Interviewer: What chemical problem does this site on the curlin subunit CsgB from Alishewanella pose for a nanobody?

Designer: It combines glycine-rich loops, offering exposed backbone and a few hydrophobic side chains, with polar strands. A binder has to cover the greasy parts without leaving polar groups buried and unpaired. Every structure and binding outcome here is computed, and none is measured.

Interviewer: The target sequence is: MGVAEVSANDASISLAQLLDRHGNSNALVILQRGTVNSADVTQSGLANVAELQQIGMLNEIALQQAGVGNQASVRQVGFGNQANLAQLGNANAISLEQWGGQSFDLTQIGNGIEISIVQY

The starting nanobody is: QVQLQESGGGLVQAGGSLRLSCTYSGQGFSLYSFGWFRQAPGKERETVATILYDGVTTQYADAVKGRFTISRDNAKDTVYLEMNSLKPEDTAVYYCASLLLLGPGSREMNWGQGTQVTVSS

In silico complex, binder last:
């Protein structure tokens, strides 16, 4: 239940800045442009942050964050991208960018695991 | 099983036209949405044009708007890409892809083998 709106007007927002703005609440920002884009997000715990952007058609995100201070950034551009992500633990981070028809599954289990992926 | 076969590629002079075809073999063609993608040498694959299962909803990359038209013919299980006013920058291998949504988190996606389009100046 702890989803708070995050302002997207800042040029650069760090996790510390987001926590300052929203305290220990979970935060979720979704931008969907196009047709039949789908995002399914579950955030349980405290201070989990997700920023999702889907541009195109038939892009799909499934994200689960469970714990404290997990951060996810997902950007899908094109047709038929699929991301299935889970962060289980604390202070895990993932940045995923998919361009056209890509599929990516990842479960981070632990603390402080950072991953950055770009798929073309 | 579902298979996609592209055809219609070739060599054409700038300003010319080509029509690509993507023939679908399998069941349930009308339930699928389709996309055309392209990959030029040394560049990343990019989405060119897409058409939803309703046969009407389409989207195009900015670089091809007004020049390319995607369409589908459910009677022939075929998707087309009409390419007009071709430019050397359109030179690439063009791929067809199909997508069927089966439910939350569940989908079927298939890719063709590609067809070469070469536009000479």
């Amino acid at each position: 239940m702890g989803v708070a709106e995050v302002s997207a007007n800042d040029a650069s927002i760090s996790l510390a800045q987001l926590l300052d703005r929203h305290g220990n609440s979970n935060a979720l920002v979704i931008l969907q442009r196009g047709t039949v884009n789908s995002a399914d997000v579950t955030q349980s715990g405290l201070a989990n942050v997700a920023e999702l952007q889907q541009i195109g058609m038939l892009n799909e995100i499934a994200l689960q964050q469970a714990g404290v201070g997990n951060q996810a950034s997902v950007r899908q551009v094109g047709f038929g991208n699929q991301a299935n992500l889970a962060q289980l633990g604390n202070a895990n981070a993932i940045s995923l960018e998919q361009w056209g028809g890509q599929s990516f599954d990842l479960t981070q289990i632990g603390n402080g695991i950072e991953i950055s992926i770009v798929q073309y | 099983q579902v298979q996609l076969q592209e055809s219609g590629g070739g060599l054409v002079q700038a300003g010319g036209s080509l029509r690509l075809s993507c023939t679908y073999s399998g069941q349930g063609f009308s339930l699928y949405s389709f996309g055309w993608f392209r990959q030029a040498p040394g560049k990343e694959r990019e989405t060119v044009a897409t058409i939803l299962y309703d046969g009407v909803t389409t989207q195009y990359a900015d670089a091809v708007k007004g020049r390319f038209t995607i369409s589908r013919d459910n009677a022939k299980d075929t998707v087309y890409l009409e390419m007009n006013s071709l430019k050397p920058e359109d030179t690439a291998v063009y791929y067809c892809a199909s997508l069927l949504l089966l439910g939350p988190g569940s989908r079927e996606m298939n890719w063709g083998q590609g067809t070469q389009v070469t536009v000479s100046s």

Where does it sit?

Designer: It has no reliable predicted placement. It is our first reference, the best design so far, on which each variant is built and against which it is judged. Numbering runs sequentially along each chain, not by an antibody scheme.

Interviewer: What do Leu99Glu and Pro104Asn do in the binder's CDR3?

Designer: The pair underperforms in silico and is dropped. Neither design settles into a credible pose, so there are no contacts to explain the difference.

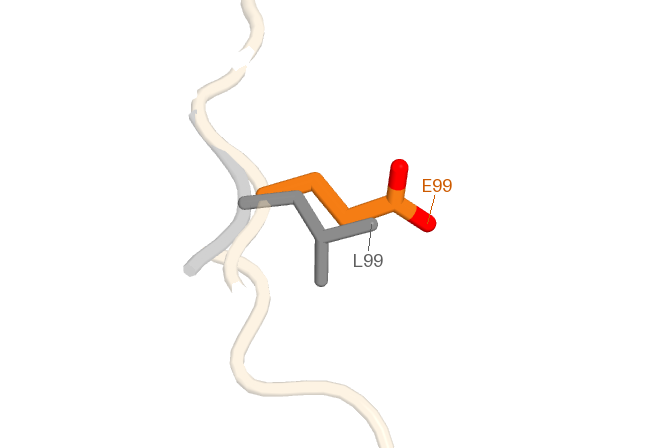
Leu99Glu, with the old binder laid onto the new pose and no target residue near enough to draw; close-ups show old side chains in gray, new ones in orange and target residues in blue. Here and below, any dashes link polar atoms that lie close in one sampled model; the text counts only contacts that most of the models share.

Interviewer: And Leu101Lys, in the same loop?

Designer: That variant is predicted to bind more tightly and becomes the reference. A defined pose appears, with Lys101 forming a salt bridge to the target's Glu60. Leucine cannot pair with a carboxylate, so the new charge plausibly helps position the loop.

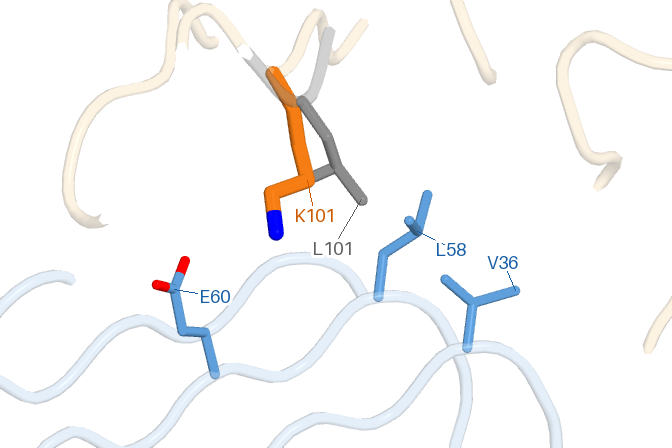
Leu101Lys with target residues Val36, Leu58 and Glu60.

Interviewer: What about Leu52Tyr with Thr57Glu, in CDR2?

Designer: Together they outperform the reference in silico, and both carry forward. Tyr52 rests against the target's Val36, Met57 and Leu58, as leucine does, and Glu57 keeps threonine's contact with target Thr35. An aromatic ring may cover that hydrophobic patch better, but the partners are unchanged and neither substitution can take sole credit.

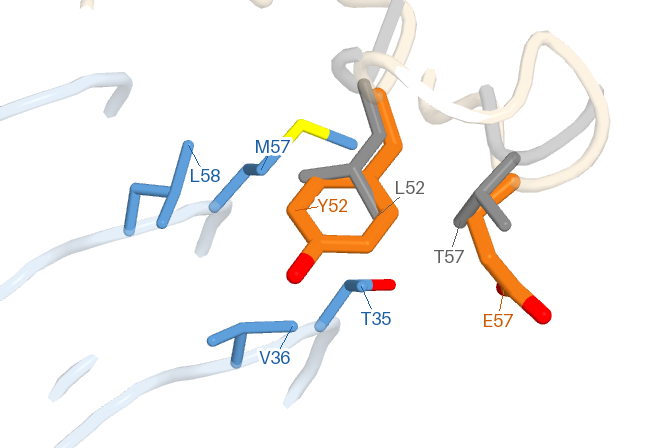
Leu52Tyr and Thr57Glu with target residues Thr35, Val36, Met57 and Leu58.

Interviewer: How does Gln59Ile in CDR2 fare with Arg107Tyr in CDR3?

Designer: Predicted binding is far weaker, so the reference stays. There, Gln59 lies against the target's Gly34 and Gly56 and hydrogen-bonds to Thr35 and the Gly56 backbone. Arg107 bonds to the backbone of target Gly80 and Gln102 and leans on Gln82. The variant has no dependable pose, perhaps because isoleucine's side chain cannot hydrogen-bond and tyrosine lacks arginine's multiple donors.

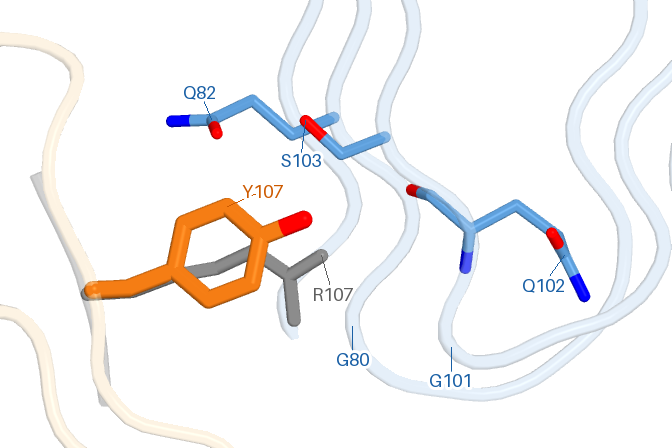
Arg107Tyr, with the variant laid onto the earlier pose, beside target residues Gly80, Gln82, Gly101, Gln102 and Ser103.

Interviewer: What happens with Gly35Leu in CDR1?

Designer: It underperforms badly in silico and is discarded. The binder's Gly35 only grazes the target's Phe79, and with leucine the pose becomes uncertain. I infer that there is too little room for a bulky, branched side chain.

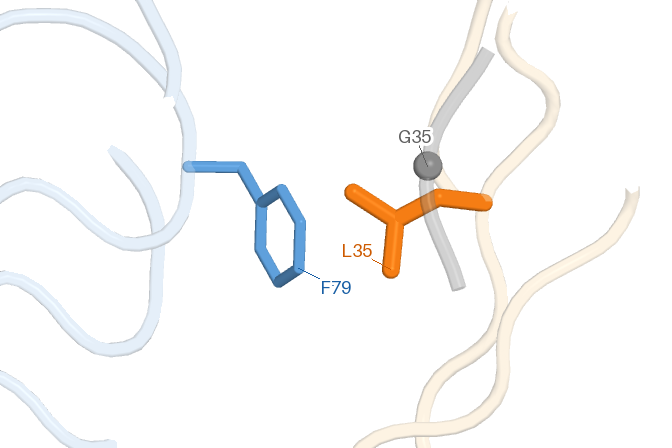
Gly35Leu with target residue Phe79.

Interviewer: And Ile51Tyr in CDR2?

Designer: This one is predicted to bind more weakly and is not kept. Either residue just brushes target Met57, so the ring adds no useful contact, while the binder's Gln59 loses its packing against target Gly34. The extra bulk may shift the loop.

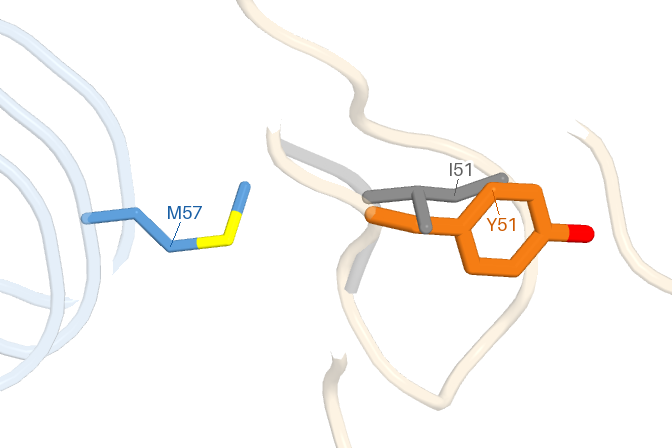
Ile51Tyr with target residue Met57.

Interviewer: What does Thr50Gly do next door?

Designer: It outperforms the reference in silico and replaces it. Threonine presses against the target's Met57 and Phe79, whereas glycine hardly reaches them. However, the binder's framework Thr47 now contacts Phe79 and hydrogen-bonds to its backbone, and Glu57 trades packing against target Thr35 for a hydrogen bond. Binder Ser33 loses its packing with Phe79, and Gln59 with Gly34. Removing a side chain seems to let the surfaces settle into a better fit.

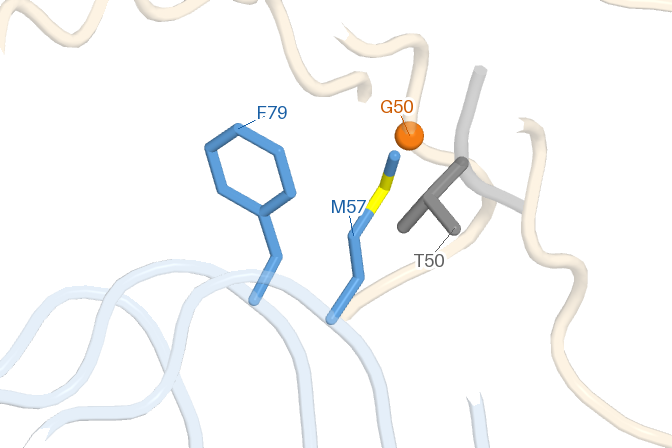
Thr50Gly with target residues Met57 and Phe79.

Interviewer: What about Gly35Ser in CDR1?

Designer: Predicted binding is essentially unchanged, and glycine stays. Serine makes fuller contact with target Phe79 and the binder's Leu99 gains target Leu58, but Glu57 loses target Val36. A small side chain apparently fits here, although the leucine comparison comes from an earlier reference.

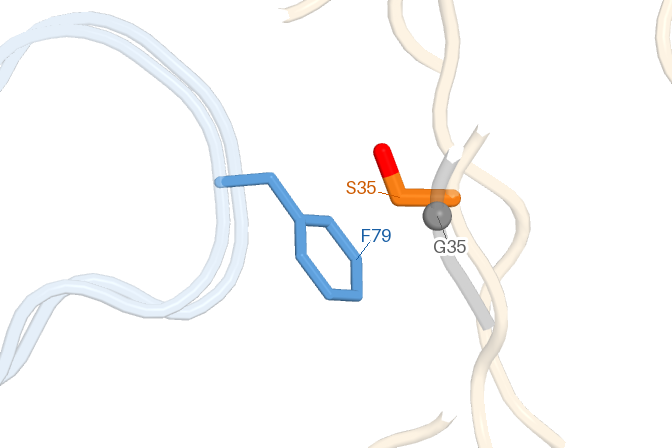
Gly35Ser with target residue Phe79.

Interviewer: And Ser33Gly in CDR1 with Leu99Trp in CDR3?

Designer: The variant is predicted to bind far more weakly and is set aside. In the reference, Ser33 skims the target's Leu58 and Phe79, while Leu99 sits against Phe79 and Gly80. No trustworthy pose survives the change. Tryptophan could crowd that spot, or glycine could loosen CDR1.

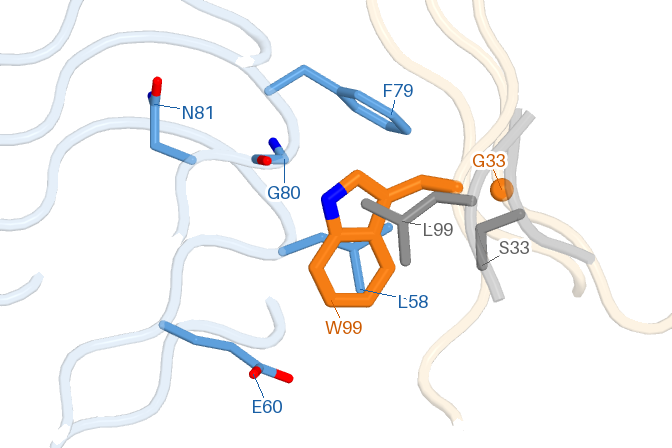
Leu99Trp and Ser33Gly with target residues Leu58, Glu60, Phe79, Gly80 and Asn81.

Interviewer: How about Thr58Arg in CDR2 with Arg107Met in CDR3?

Designer: They underperform in silico, and neither is retained. The binder's position 58 stays peripheral, brushing target Met57 but no longer Thr35. Met107 keeps the packing against target Gln82 and bonds to it through its own backbone, but arginine's bonds to Gly80 and Gln102 disappear. That loss may outweigh the gains, which include a Lys101 salt bridge to target Glu60, absent from the current reference, and a backbone bond from Gly105 to Gln82.

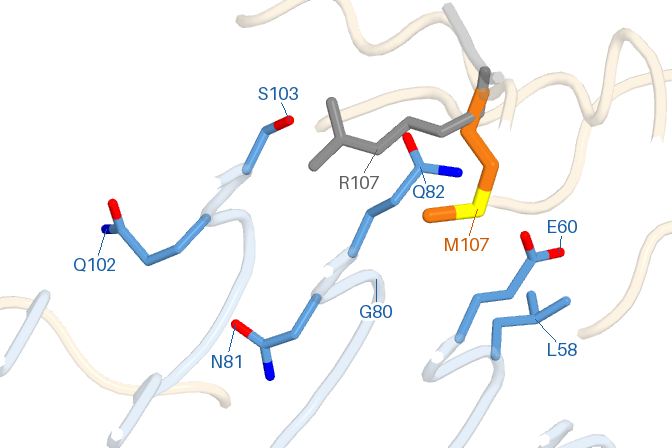
Arg107Met with target residues Leu58, Glu60, Gly80, Asn81, Gln82, Gln102 and Ser103.

Interviewer: What does Ser33Asn do alone?

Designer: Weaker binding is predicted, so serine remains. Asparagine lies more firmly against target Leu58 but no longer skims Phe79, and the binder's Glu57 loses target Val36. A larger polar group may be a poor neighbor for this hydrophobic patch.

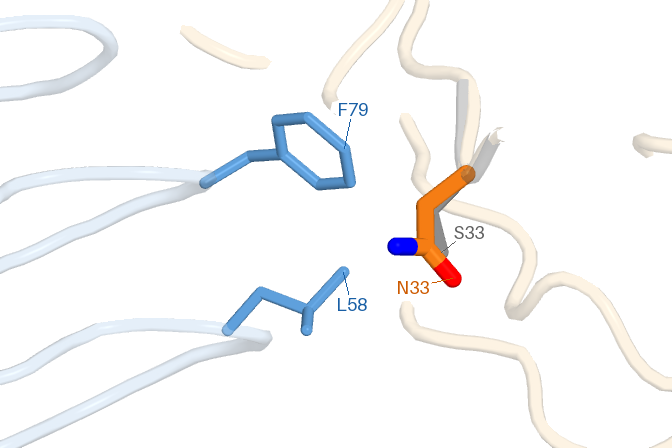
Ser33Asn with target residues Leu58 and Phe79.

Interviewer: And Tyr52Leu in CDR2 with Met109Leu in CDR3?

Designer: That combination underperforms in silico and is dropped. Leu52 holds the target's Val36 and Leu58 but loses Met57, while Leu109 holds Gly101 but loses Phe79. Binder Glu57 gives up Val36 and its hydrogen bond to target Thr35, merely packing there, although Gln59 bonds to Thr35 and Leu99 gains Leu58. Both leucines may simply have too little reach, but their effects cannot be separated.

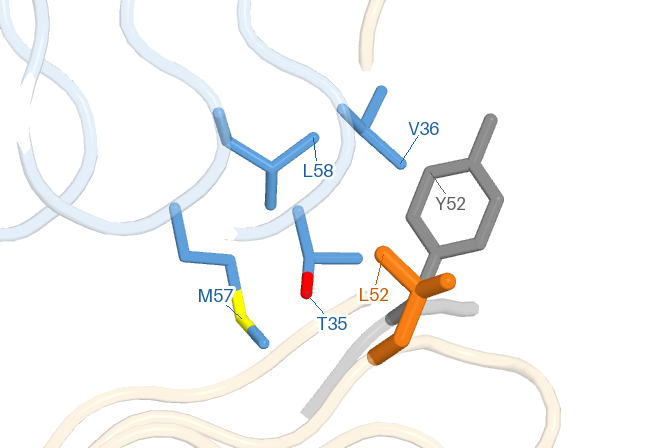
Tyr52Leu with target residues Thr35, Val36, Met57 and Leu58.

Interviewer: What comes of Ser33Asp with Arg107Gln?

Designer: The pair is predicted to bind much more weakly, and the reference stands. No convincing pose remains. Aspartate would put a charge beside the target's Leu58 and Phe79, while glutamine, shorter than arginine and neutral, may miss the backbone of Gly80 and Gln102. Either could be responsible.

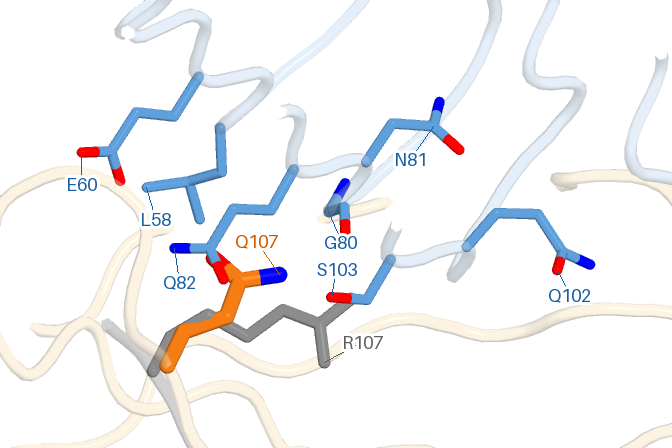
Arg107Gln, with the variant laid onto the earlier pose, beside target residues Leu58, Glu60, Gly80, Asn81, Gln82, Gln102 and Ser103.

Interviewer: How does Pro104Arg fare in CDR3?

Designer: It performs about the same in silico and is not adopted. Proline scarcely meets target Glu60, whereas arginine reaches target Asp40 for packing and a salt bridge, and binder Gly105 gains a backbone bond to Gln82. The cost of ordering a flexible side chain and losing proline's rigidity may cancel those gains.

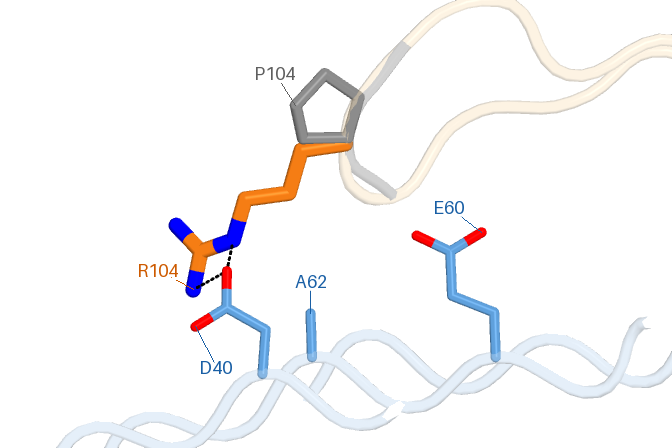
Pro104Arg with target residues Asp40, Glu60 and Ala62.

Interviewer: And Gly105Asn beside it?

Designer: There is little change in predicted binding, so glycine stays. Its backbone bonds to the target's Glu60 and Asn84. Asparagine instead touches Ala62, bonds to Gln82 through its backbone and also bonds to Asn84. The binder's Lys101 regains Glu60, Leu99 swaps Gly80 for Leu58, Met109 picks up Gly80, and Glu57 loses Val36. This looks like an even exchange.

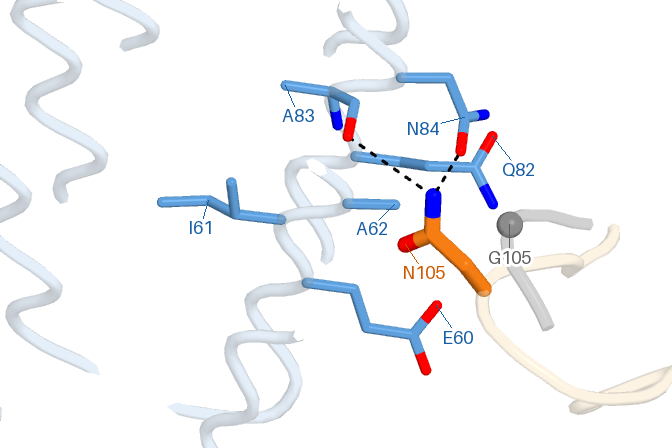
Gly105Asn with target residues Glu60, Ile61, Ala62, Gln82, Ala83 and Asn84.

Interviewer: What about Glu57Pro in CDR2?

Designer: Proline underperforms in silico and is not kept. Glutamate hydrogen-bonds to target Thr35 and contacts Val36, whereas proline only rests against Thr35. The binder's Gly105 gains a backbone bond to Gln82, apparently too little to compensate. Proline may also constrain the loop unfavorably.

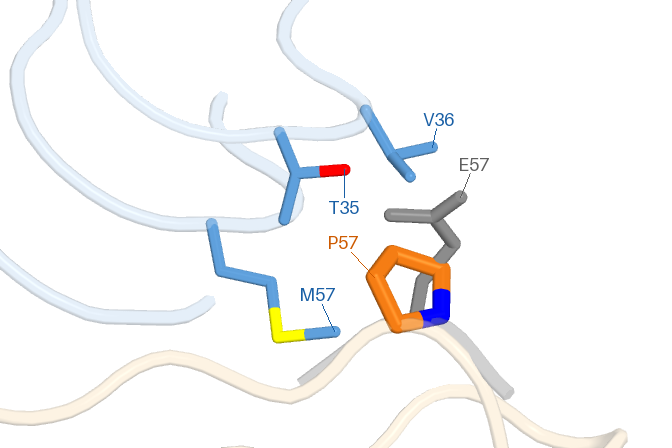
Glu57Pro with target residues Thr35, Val36 and Met57.

Interviewer: Which design comes out best overall?

Designer: The one carrying Thr50Gly, Leu52Tyr, Thr57Glu and Leu101Lys. It is predicted to bind far more tightly than the start, with moderate confidence in its interface.

Its sequence is: QVQLQESGGGLVQAGGSLRLSCTYSGQGFSLYSFGWFRQAPGKERETVAGIYYDGVETQYADAVKGRFTISRDNAKDTVYLEMNSLKPEDTAVYYCASLLKLGPGSREMNWGQGTQVTVSS

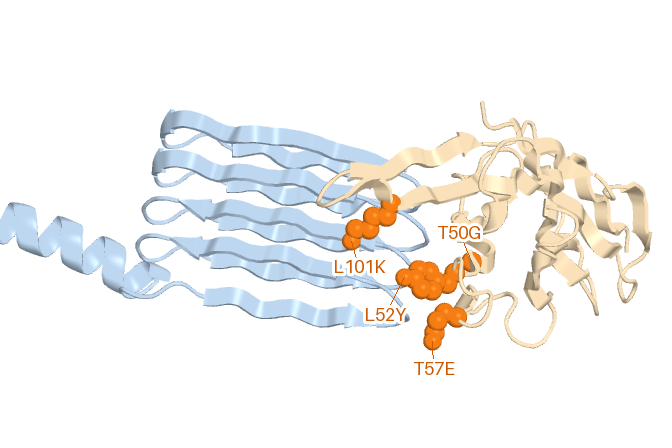
The whole final complex, with the target in pale blue, the binder in pale orange and side chains that differ from the start as orange spheres.

Interviewer: So what does this target want from a binder?

Designer: The predictions favor hydrophobic cover for its loops. The binder's Phe37, Thr47, Leu99 and Met109 surround target Phe79, and Tyr52 spans Val36, Met57 and Leu58. Framework Trp111 and Glu44 add packing against target Gly101 and Tyr120.

They also favor hydrogen bonds to exposed target backbone: Arg107 to Gly80 and Gln102, Arg45 to Gly100, and Thr47 to Phe79. Binder Glu57 bonds to target Thr35, Gln59 lies along Gly56 and Met57, and the Gly105 backbone engages Glu60 and Asn84. Lysine is preferred to leucine at 101, although its salt bridge is absent from the final model.

Small residues suit binder positions 33, 35 and 50. The predictions argue against leucine at 35, asparagine at 33, tyrosine at 51 and proline at 57. Replacing Arg107 or Leu99 also looks risky, though those changes only appear in pairs. Extra contacts at 104 and 105 bring no clear predicted gain, so the overall fit appears to matter more than adding another bond.